# Editing a minibinder against a DUF1836 protein

The target was a DUF1836 domain-containing protein from Eubacteriales.

Target sequence: MGDKKTGMAAWAAAAEGYALPAWEQLPGIPLYMDQVTMVTGEALALFERDEKQSLLTSSMVNNYVKNGVVEHPVHKKYMREHLVKLMMTSLLKQVLSIQDISVLFSGGETAEQLYAAFAAAQDSALHETAALLQDETDETQLRALALRLAAEANARRTVSERILMALSEDAESGSKERKSAEKSKKQSKSEA

Starting binder: SEIKYIEEAYNELVELAKKGLSTEELKDRFSTYIAIFSYFLKRNKDSPDYEEYKKKLEEFKKIQ

Structure prediction before any mutation:
């Protein structure tokens, strides 16, 4: 238990000092795939369960592009816009489906705007949650804390999903209304 | 430490040169690595390895 508490305390201290890189701090020139995973690996290391399990691999990058969550690279190179969406997707896929992440990204905000909002929310939530570890040294209390945080995470995920479902349904309803209006217009023309 | 990334980049550039990648493509990758390592330097200014990393980065820049 002592060694485990020492490692947990070190992680908690790192978490309290952690911030996602600001948009302006990110490399300003386009990156090749291995460079993308190098930059994201450094940036997201705090969130990885262990050193051997990267949150973003080249295979995952290809999948996210194929699924349309992230735009295609240009001449095999990824810009800051790609980089921040890859970072956001890597973290969000732990709690949301790819389809829900796509809805989240489809609101008209730029990648920079989305990332600024995401980073602020993620950094704040991480700092508040990690601070709870400073007050707990007892194993029974730590188990209770872990249970509480897991339940709270599930509730927050559930509400987020409900919002994204509603936003997706509104988009589908608007599309069906346009198709219905077009069908009615064509029908009126043929009757005249 | 972040020094491992500089070593990995050097080894990758050597291997690509052996495979016949054009000088233009090698220069492009080299420039991009410098941007990444400058970014890592700024993010890790409080690291115990900061001065060694900075020295390694300056050595890396001279390869061209």
């Amino acid at each position: 238990m002592g060694d485990k508490k020492t490692g947990m305390a070190a992680w908690a201290a790192a978490a309290e000092g952690y911030a996602l890189p600001a948009w302006e701090q990110l490399p300003g020139i386009p990156l090749y795939m291995d460079q993308v995973t190098m930059v994201t690996g450094e940036a997201l290391a705090l969130f990885e369960r262990d050193e051997k399990q990267s949150l973003l691999t080249s295979s995952m990058v290809n999948n996210y592009v194929k699924n349309g969550v992230v735009e295609h690279p240009v001449h095999k190179k990824y810009m800051r816009e790609h980089l921040v969406k890859l970072m956001m997707t890597s973290l969000l896929k732990q709690v949301l489906s790819i389809q829900d992440i796509s809805v989240l990204f489809s609101g008209g905000e730029t990648a920079e705007q989305l990332y600024a909002a995401f980073a602020a929310a993620q950094d704040s939530a991480l700092h508040e949650t990690a601070a709870l570890l400073q007050d707990e040294t007892d194993e029974t209390q730590l188990r209770a804390l872990a249970l509480r945080l897991a339940a709270e995470a599930n509730a927050r995920r559930t509400v987020s999903e409900r919002i994204l479902m509603a936003l997706s349904e509104d988009a589908e309803s608007g599309s069906k209304e346009r198709k219905s209006a077009e069908k009615s217009k064509k029908q009126s023309k043929s009757e005249a | 430490s972040e020094i491992k990334y500089i070593e990995e980049a050097y080894n990758e550039l050597v291997e690509l040169a052996k495979k016949g990648l054009s000088t233009e493509e090698l220069k492009d990758r080299f420039s991009t690595y410098i941007a990444i390592f400058s970014y890592f330097l700024k993010r890790n200014k409080d690291s115990p390895d900061y001065e060694e990393y900075k020295k390694k980065l300056e050595e890396f820049k001279k390869i061209q």

All structures and outcomes here are a model's predictions, unverified by measurement.

## Tyrosine 33 to alanine, tyrosine 39 to arginine

The short version for tyrosine 33 to alanine with tyrosine 39 to arginine: likely far worse binding. On the binder's second helix, Tyr33 had rested against target Gln35 and Met38, while Tyr39 covered target Pro21, Gln25, Leu26 and Pro27. With both rings gone, the candidate could not be placed reliably.

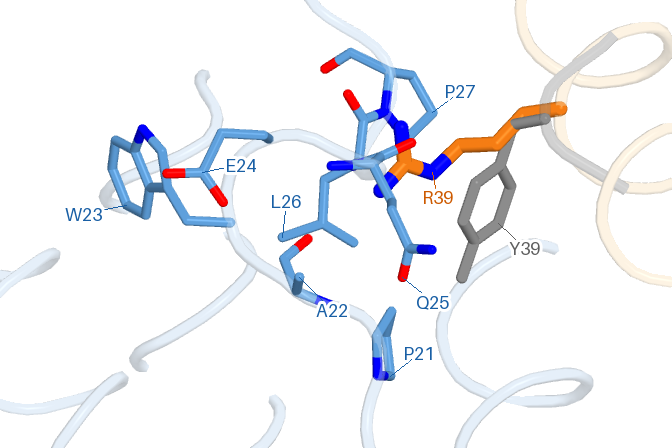
Tyrosine 39 to arginine, overlaid on the baseline pose near target Pro21, Leu26 and Pro27, with the old side chain gray, the new orange and the target blue. The close-ups each come from a single predicted structure, whose polar contacts are dashed; the text goes by what most predictions agree on, which may be fewer bonds.

## Isoleucine 36 to glutamine, arginine 43 to leucine

With isoleucine 36 changed to glutamine and arginine 43 to leucine, predicted recognition deteriorated sharply. Binder Ile36 had packed against target Leu31, Gln35 and Val39; glutamine hydrogen-bonded to Gln35 but lost both hydrophobic partners. Leucine gave up the arginine's packing on target Pro21 and salt bridge to Glu42. Either loss could have mattered.

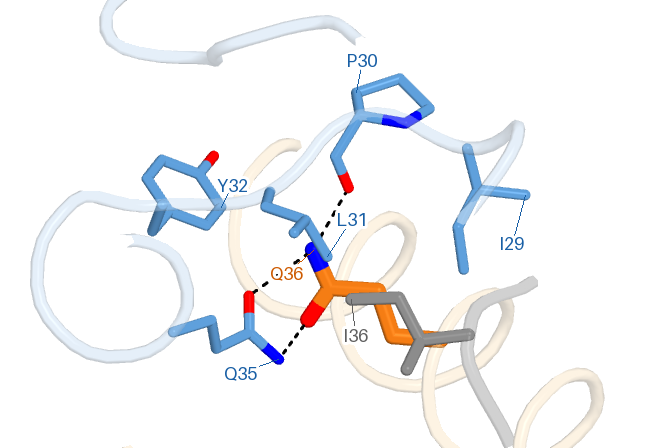
Isoleucine 36 to glutamine near target Leu31 and Gln35, with the old binder overlaid on the new pose.

## Tyrosine 5 to phenylalanine, phenylalanine 40 to leucine

Against the baseline, tyrosine 5 to phenylalanine with phenylalanine 40 to leucine gave a poorer predicted binder. Position 5, on the binder's first helix, still touched target Met38. On the second helix, Phe40 had spanned target Met38, Val39 and Glu42, but leucine reached only Glu42, making it the likelier culprit.

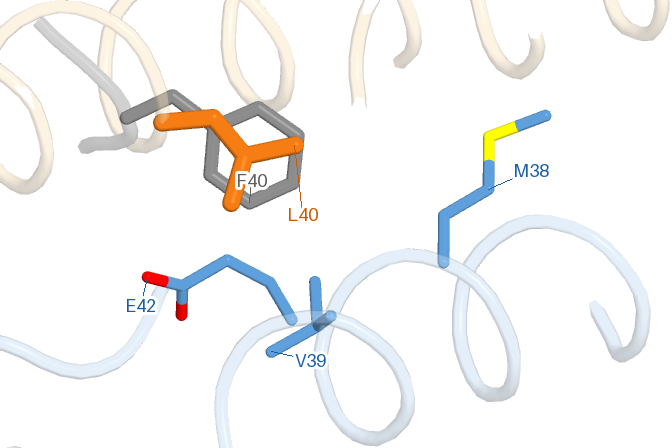
Phenylalanine 40 to leucine beside target Met38, Val39 and Glu42.

## Isoleucine 36 to threonine, phenylalanine 40 to aspartate

In short, isoleucine 36 to threonine with phenylalanine 40 to aspartate likely weakened binding. The binder adopted a different pose, its Thr36 hydrogen-bonding to target Gln35 and its Asp40 pairing with target Tyr32 and Lys77. These polar contacts apparently did not repay the lost hydrophobic packing.

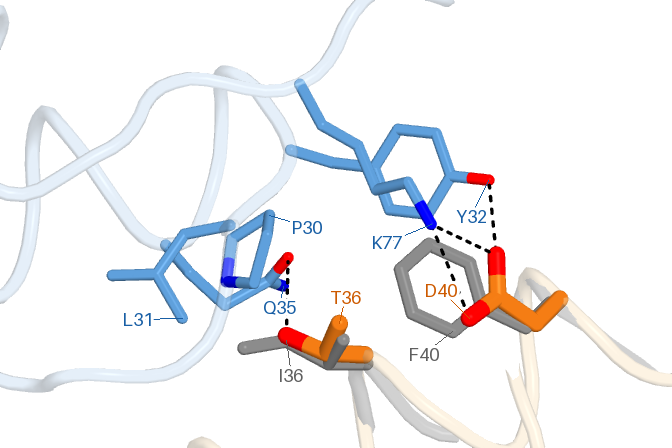
Isoleucine 36 to threonine and phenylalanine 40 to aspartate near target Tyr32, Gln35 and Lys77, with the old binder overlaid on the new pose.

## Phenylalanine 40 to isoleucine

When phenylalanine 40 alone became isoleucine, modelled recognition declined. Like leucine, isoleucine kept target Glu42 but lost Met38 and Val39. Hydrophobicity by itself therefore seemed insufficient; the shape of the phenyl ring probably mattered.

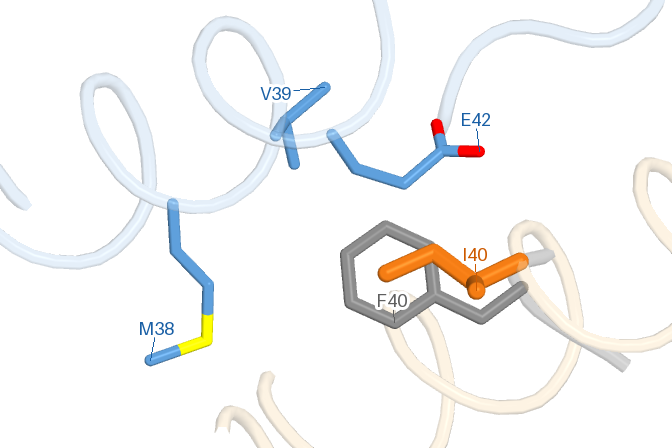
Phenylalanine 40 to isoleucine beside target Met38, Val39 and Glu42.

## Arginine 29 to methionine, alanine 35 to aspartate

Arginine 29 to methionine with alanine 35 to aspartate was predicted to leave the binder far poorer than the baseline. Binder Met29 preserved the packing on target Tyr32 and added a backbone hydrogen bond with Gln35. Binder Asp35 still met target Ile29, but put a charge against that hydrophobic side chain, a plausible penalty. Binder Thr32 and Tyr39 also slipped off target Leu31 and Pro21, respectively.

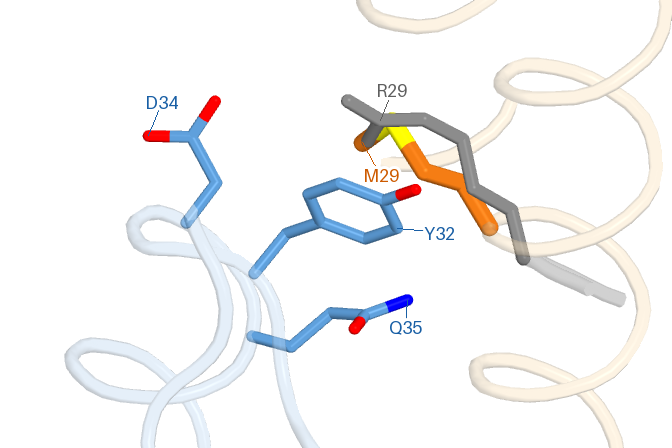
Arginine 29 to methionine near target Tyr32, Asp34 and Gln35.

## Arginine 43 to methionine

The verdict on arginine 43 to methionine: likely worse binding. Methionine stayed on target Pro21 and reached Gln25, but could not form the salt bridge to Glu42. Binder Asn44 lost its hydrogen bond to that glutamate too, although binder Tyr5 gained one. Arginine's charge thus appeared to contribute beyond its packing.

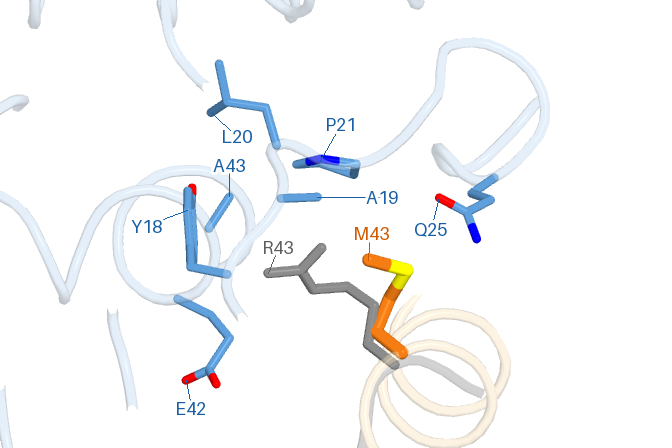
Arginine 43 to methionine near target Pro21, Gln25 and Glu42.

## Tyrosine 5 to valine, isoleucine 36 to arginine

With tyrosine 5 changed to valine and isoleucine 36 to arginine, computed recognition fell steeply, and no dependable pose emerged. The candidate shortened a side chain that had touched target Met38 and put a long, charged one where target Leu31 and Val39 had met isoleucine, probably a poor fit.

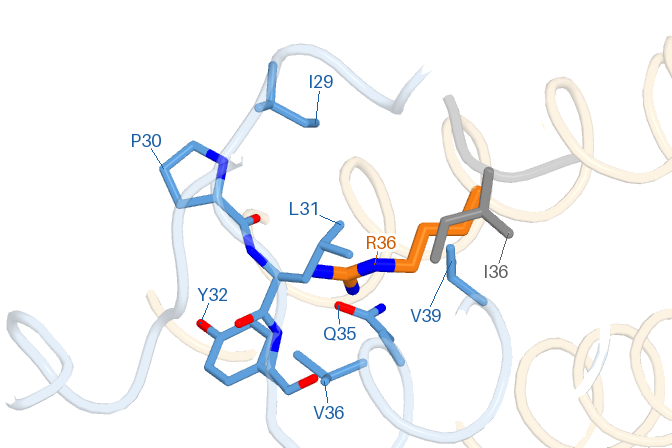
Isoleucine 36 to arginine, overlaid on the baseline pose near target Leu31, Gln35 and Val39.

## Tyrosine 39 to aspartate

Against the baseline, tyrosine 39 to aspartate made a far poorer predicted binder. Aspartate held no lasting contact where the ring had covered target Pro21, Gln25, Leu26 and Pro27. Other binder residues also lost contacts with target Ile29, Leu31 and Met38, suggesting that this tyrosine helped seat the whole helix.

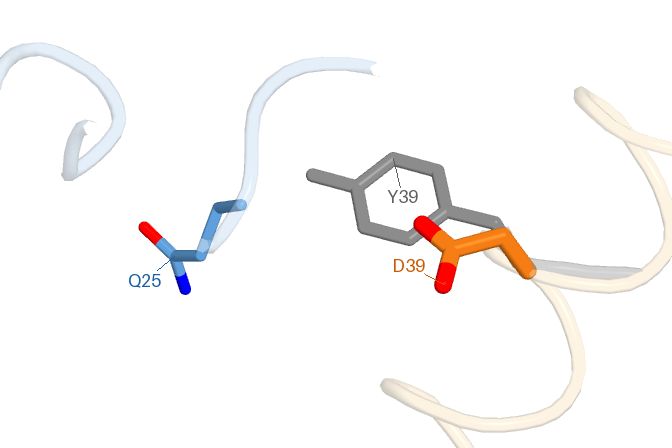
Tyrosine 39 to aspartate near target Gln25, with the old binder overlaid on the new pose.

## Alanine 35 to asparagine, isoleucine 36 to leucine

The short version for alanine 35 to asparagine with isoleucine 36 to leucine: likely much weaker binding. The model found no convincing placement. A larger polar group facing target Ile29, or altered branching against target Leu31 and Val39, might have spoiled a close fit.

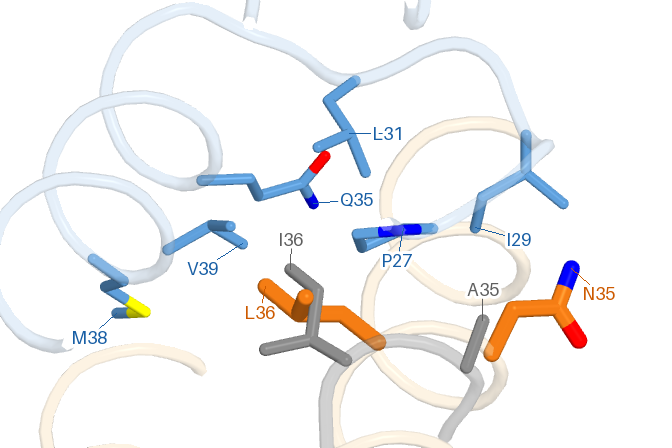
Alanine 35 to asparagine and isoleucine 36 to leucine near target Ile29, Leu31 and Val39.

## Phenylalanine 40 to tyrosine, asparagine 44 to tyrosine

Once phenylalanine 40 and asparagine 44 both became tyrosine, predicted recognition worsened. Tyr44, in the loop after the binder's second helix, kept the hydrogen bond to target Glu42 and added packing there. Binder Tyr40, however, lost target Met38 and Val39, as the aliphatic replacements had. Its hydroxyl may not have suited that hydrophobic surface.

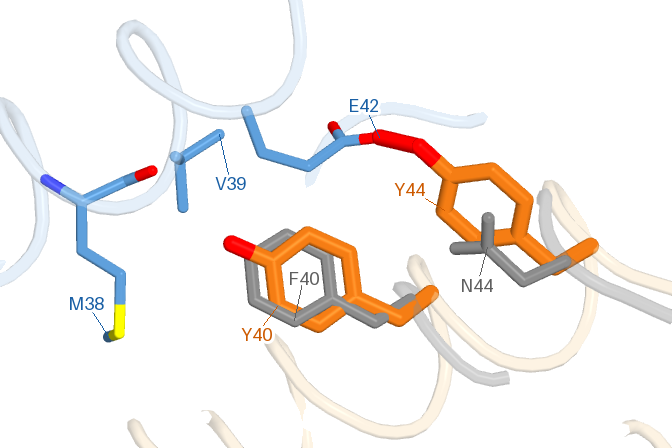
Phenylalanine 40 to tyrosine and asparagine 44 to tyrosine beside target Met38, Val39 and Glu42.

## Threonine 32 to glycine, isoleucine 36 to valine

Threonine 32 to glycine with isoleucine 36 to valine was predicted to yield a better binder, and this candidate became the baseline. Binder Thr32 had packed against target Ile29, Leu31 and Gln35, which glycine only grazed. Binder Val36 kept all of isoleucine's partners and added target Met38.

Binder Tyr39 gained contact with target Val39 and a hydrogen bond to Glu42, though binder Phe40 lost Val39 and binder Asp28 lost its hydrogen bond to target Tyr32. Less bulk perhaps let the helix settle more closely, but neither edit could be credited alone.

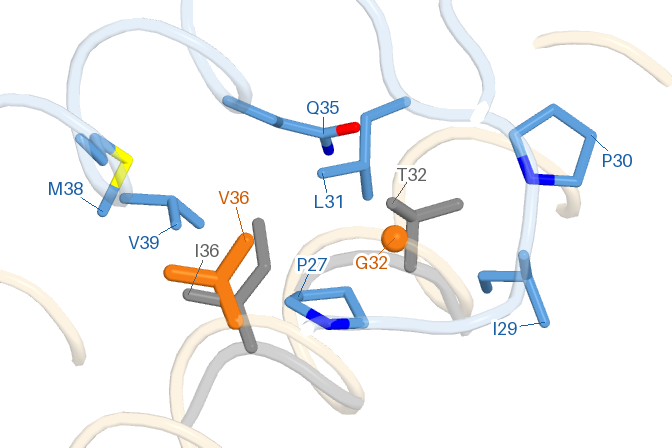
Threonine 32 to glycine and isoleucine 36 to valine near target Ile29, Leu31, Gln35, Met38 and Val39.

## Lysine 45 to proline

In brief, lysine 45 to proline likely left binding about the same. Neither residue at this binder loop position made a persistent target contact, which probably explained the indifference. The baseline kept its lysine.

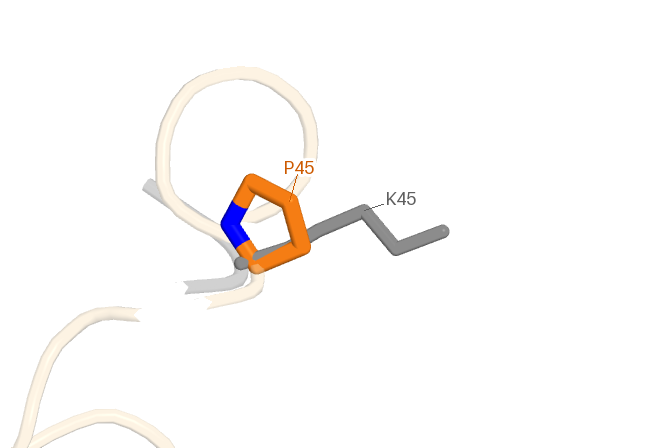
Lysine 45 to proline, with no target residue close enough to draw.

## Arginine 29 to aspartate

With arginine 29 changed to aspartate, predicted recognition improved, and the edit joined Gly32 and Val36 in the baseline. Binder Asp29 retained the packing on target Tyr32 and the backbone hydrogen bond with Gln35, and made another hydrogen bond to Gln35. It gave up a salt bridge that arginine had formed with target Asp34 in the preceding baseline.

The binder's first helix also changed partners: Tyr5 moved from target Met38 to Gly41 and Glu42, Glu8 met Met38, and Glu12 no longer lay near the like-charged Asp34. Together, these changes apparently outweighed the lost salt bridge.

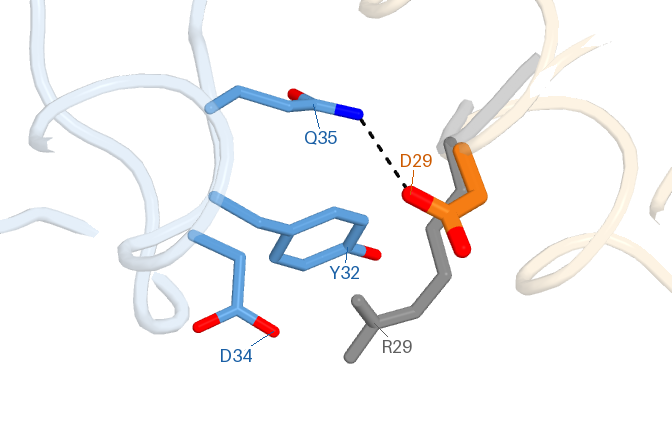
Arginine 29 to aspartate near target Tyr32, Asp34 and Gln35.

## Tyrosine 33 to tryptophan

Against the baseline, tyrosine 33 to tryptophan left the binder essentially unchanged in predicted strength. The larger ring kept target Gln35 and Met38 and reached Asp34. Possibly offsetting this, binder Asp29 came near that same negative charge, binder Val36 lost Met38, and binder Tyr39 lost its hydrogen bond to target Glu42. Tyrosine stayed.

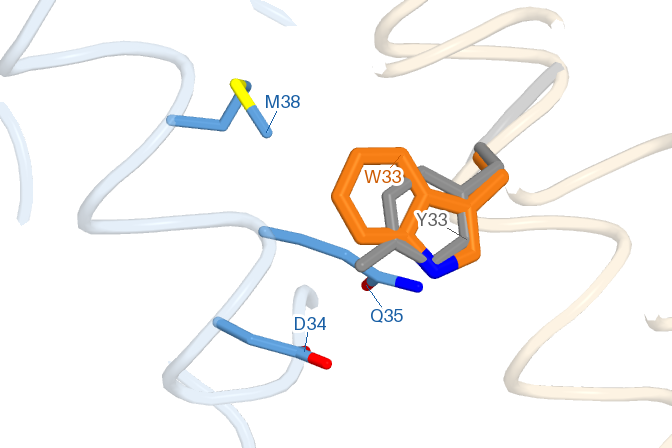
Tyrosine 33 to tryptophan beside target Asp34, Gln35 and Met38.

## Tyrosine 39 to glutamate, phenylalanine 40 to serine

The short version for tyrosine 39 to glutamate with phenylalanine 40 to serine: likely far worse binding. No trustworthy pose remained. The edits removed the rings covering the target from Pro21 to Pro27 and from Met38 to Glu42, and probably brought a repulsive charge near Glu42.

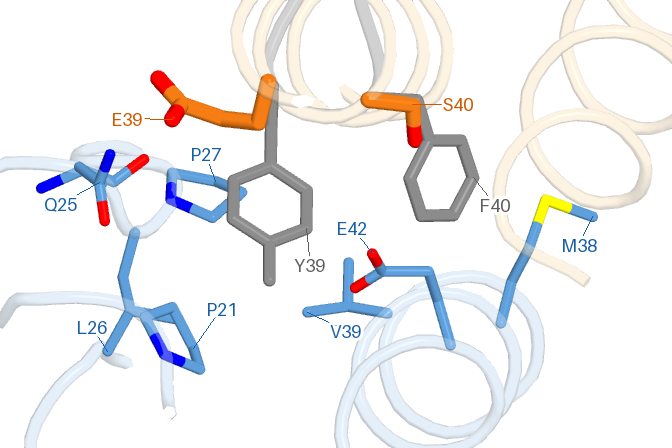
Tyrosine 39 to glutamate and phenylalanine 40 to serine, overlaid on the baseline pose near target Pro21, Pro27, Met38 and Glu42.

## What the predictions favored

The best design carried arginine 29 to aspartate, threonine 32 to glycine and isoleucine 36 to valine. It had a confidently modelled interface and was predicted to bind far better than the start.

Final binder: SEIKYIEEAYNELVELAKKGLSTEELKDDFSGYIAVFSYFLKRNKDSPDYEEYKKKLEEFKKIQ

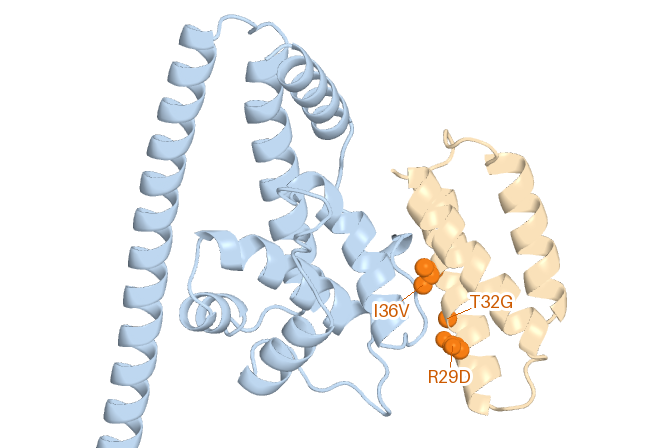
The final complex, with the target pale blue, the binder pale orange and the side chains that differ from the start as orange spheres.

The predictions favored a binder whose second helix carried the interface, with small residues in the middle and rings alongside. Binder Ala35 faced target Ile29, and Val36, in company with Gly32, fitted against target Leu31, Gln35, Met38 and Val39. Binder Tyr39 covered the target's Pro21 to Pro27 stretch, and Phe40 spanned target Met38, Val39 and Glu42. Binder position 33 accepted tyrosine or tryptophan against target Gln35 and Met38.

Polar contacts flanked this core. Binder Arg43 paired with target Glu42 at one end; at the other, binder Asp28 paired with target Lys77 and binder Asp29 hydrogen-bonded to target Gln35.

The predictions argued against replacing binder Tyr39 with a charged residue, exchanging Phe40 even for similar side chains, or removing the charge of Arg43. Polar or charged residues at binder positions 35 and 36 also looked best avoided, although they appeared only alongside other edits.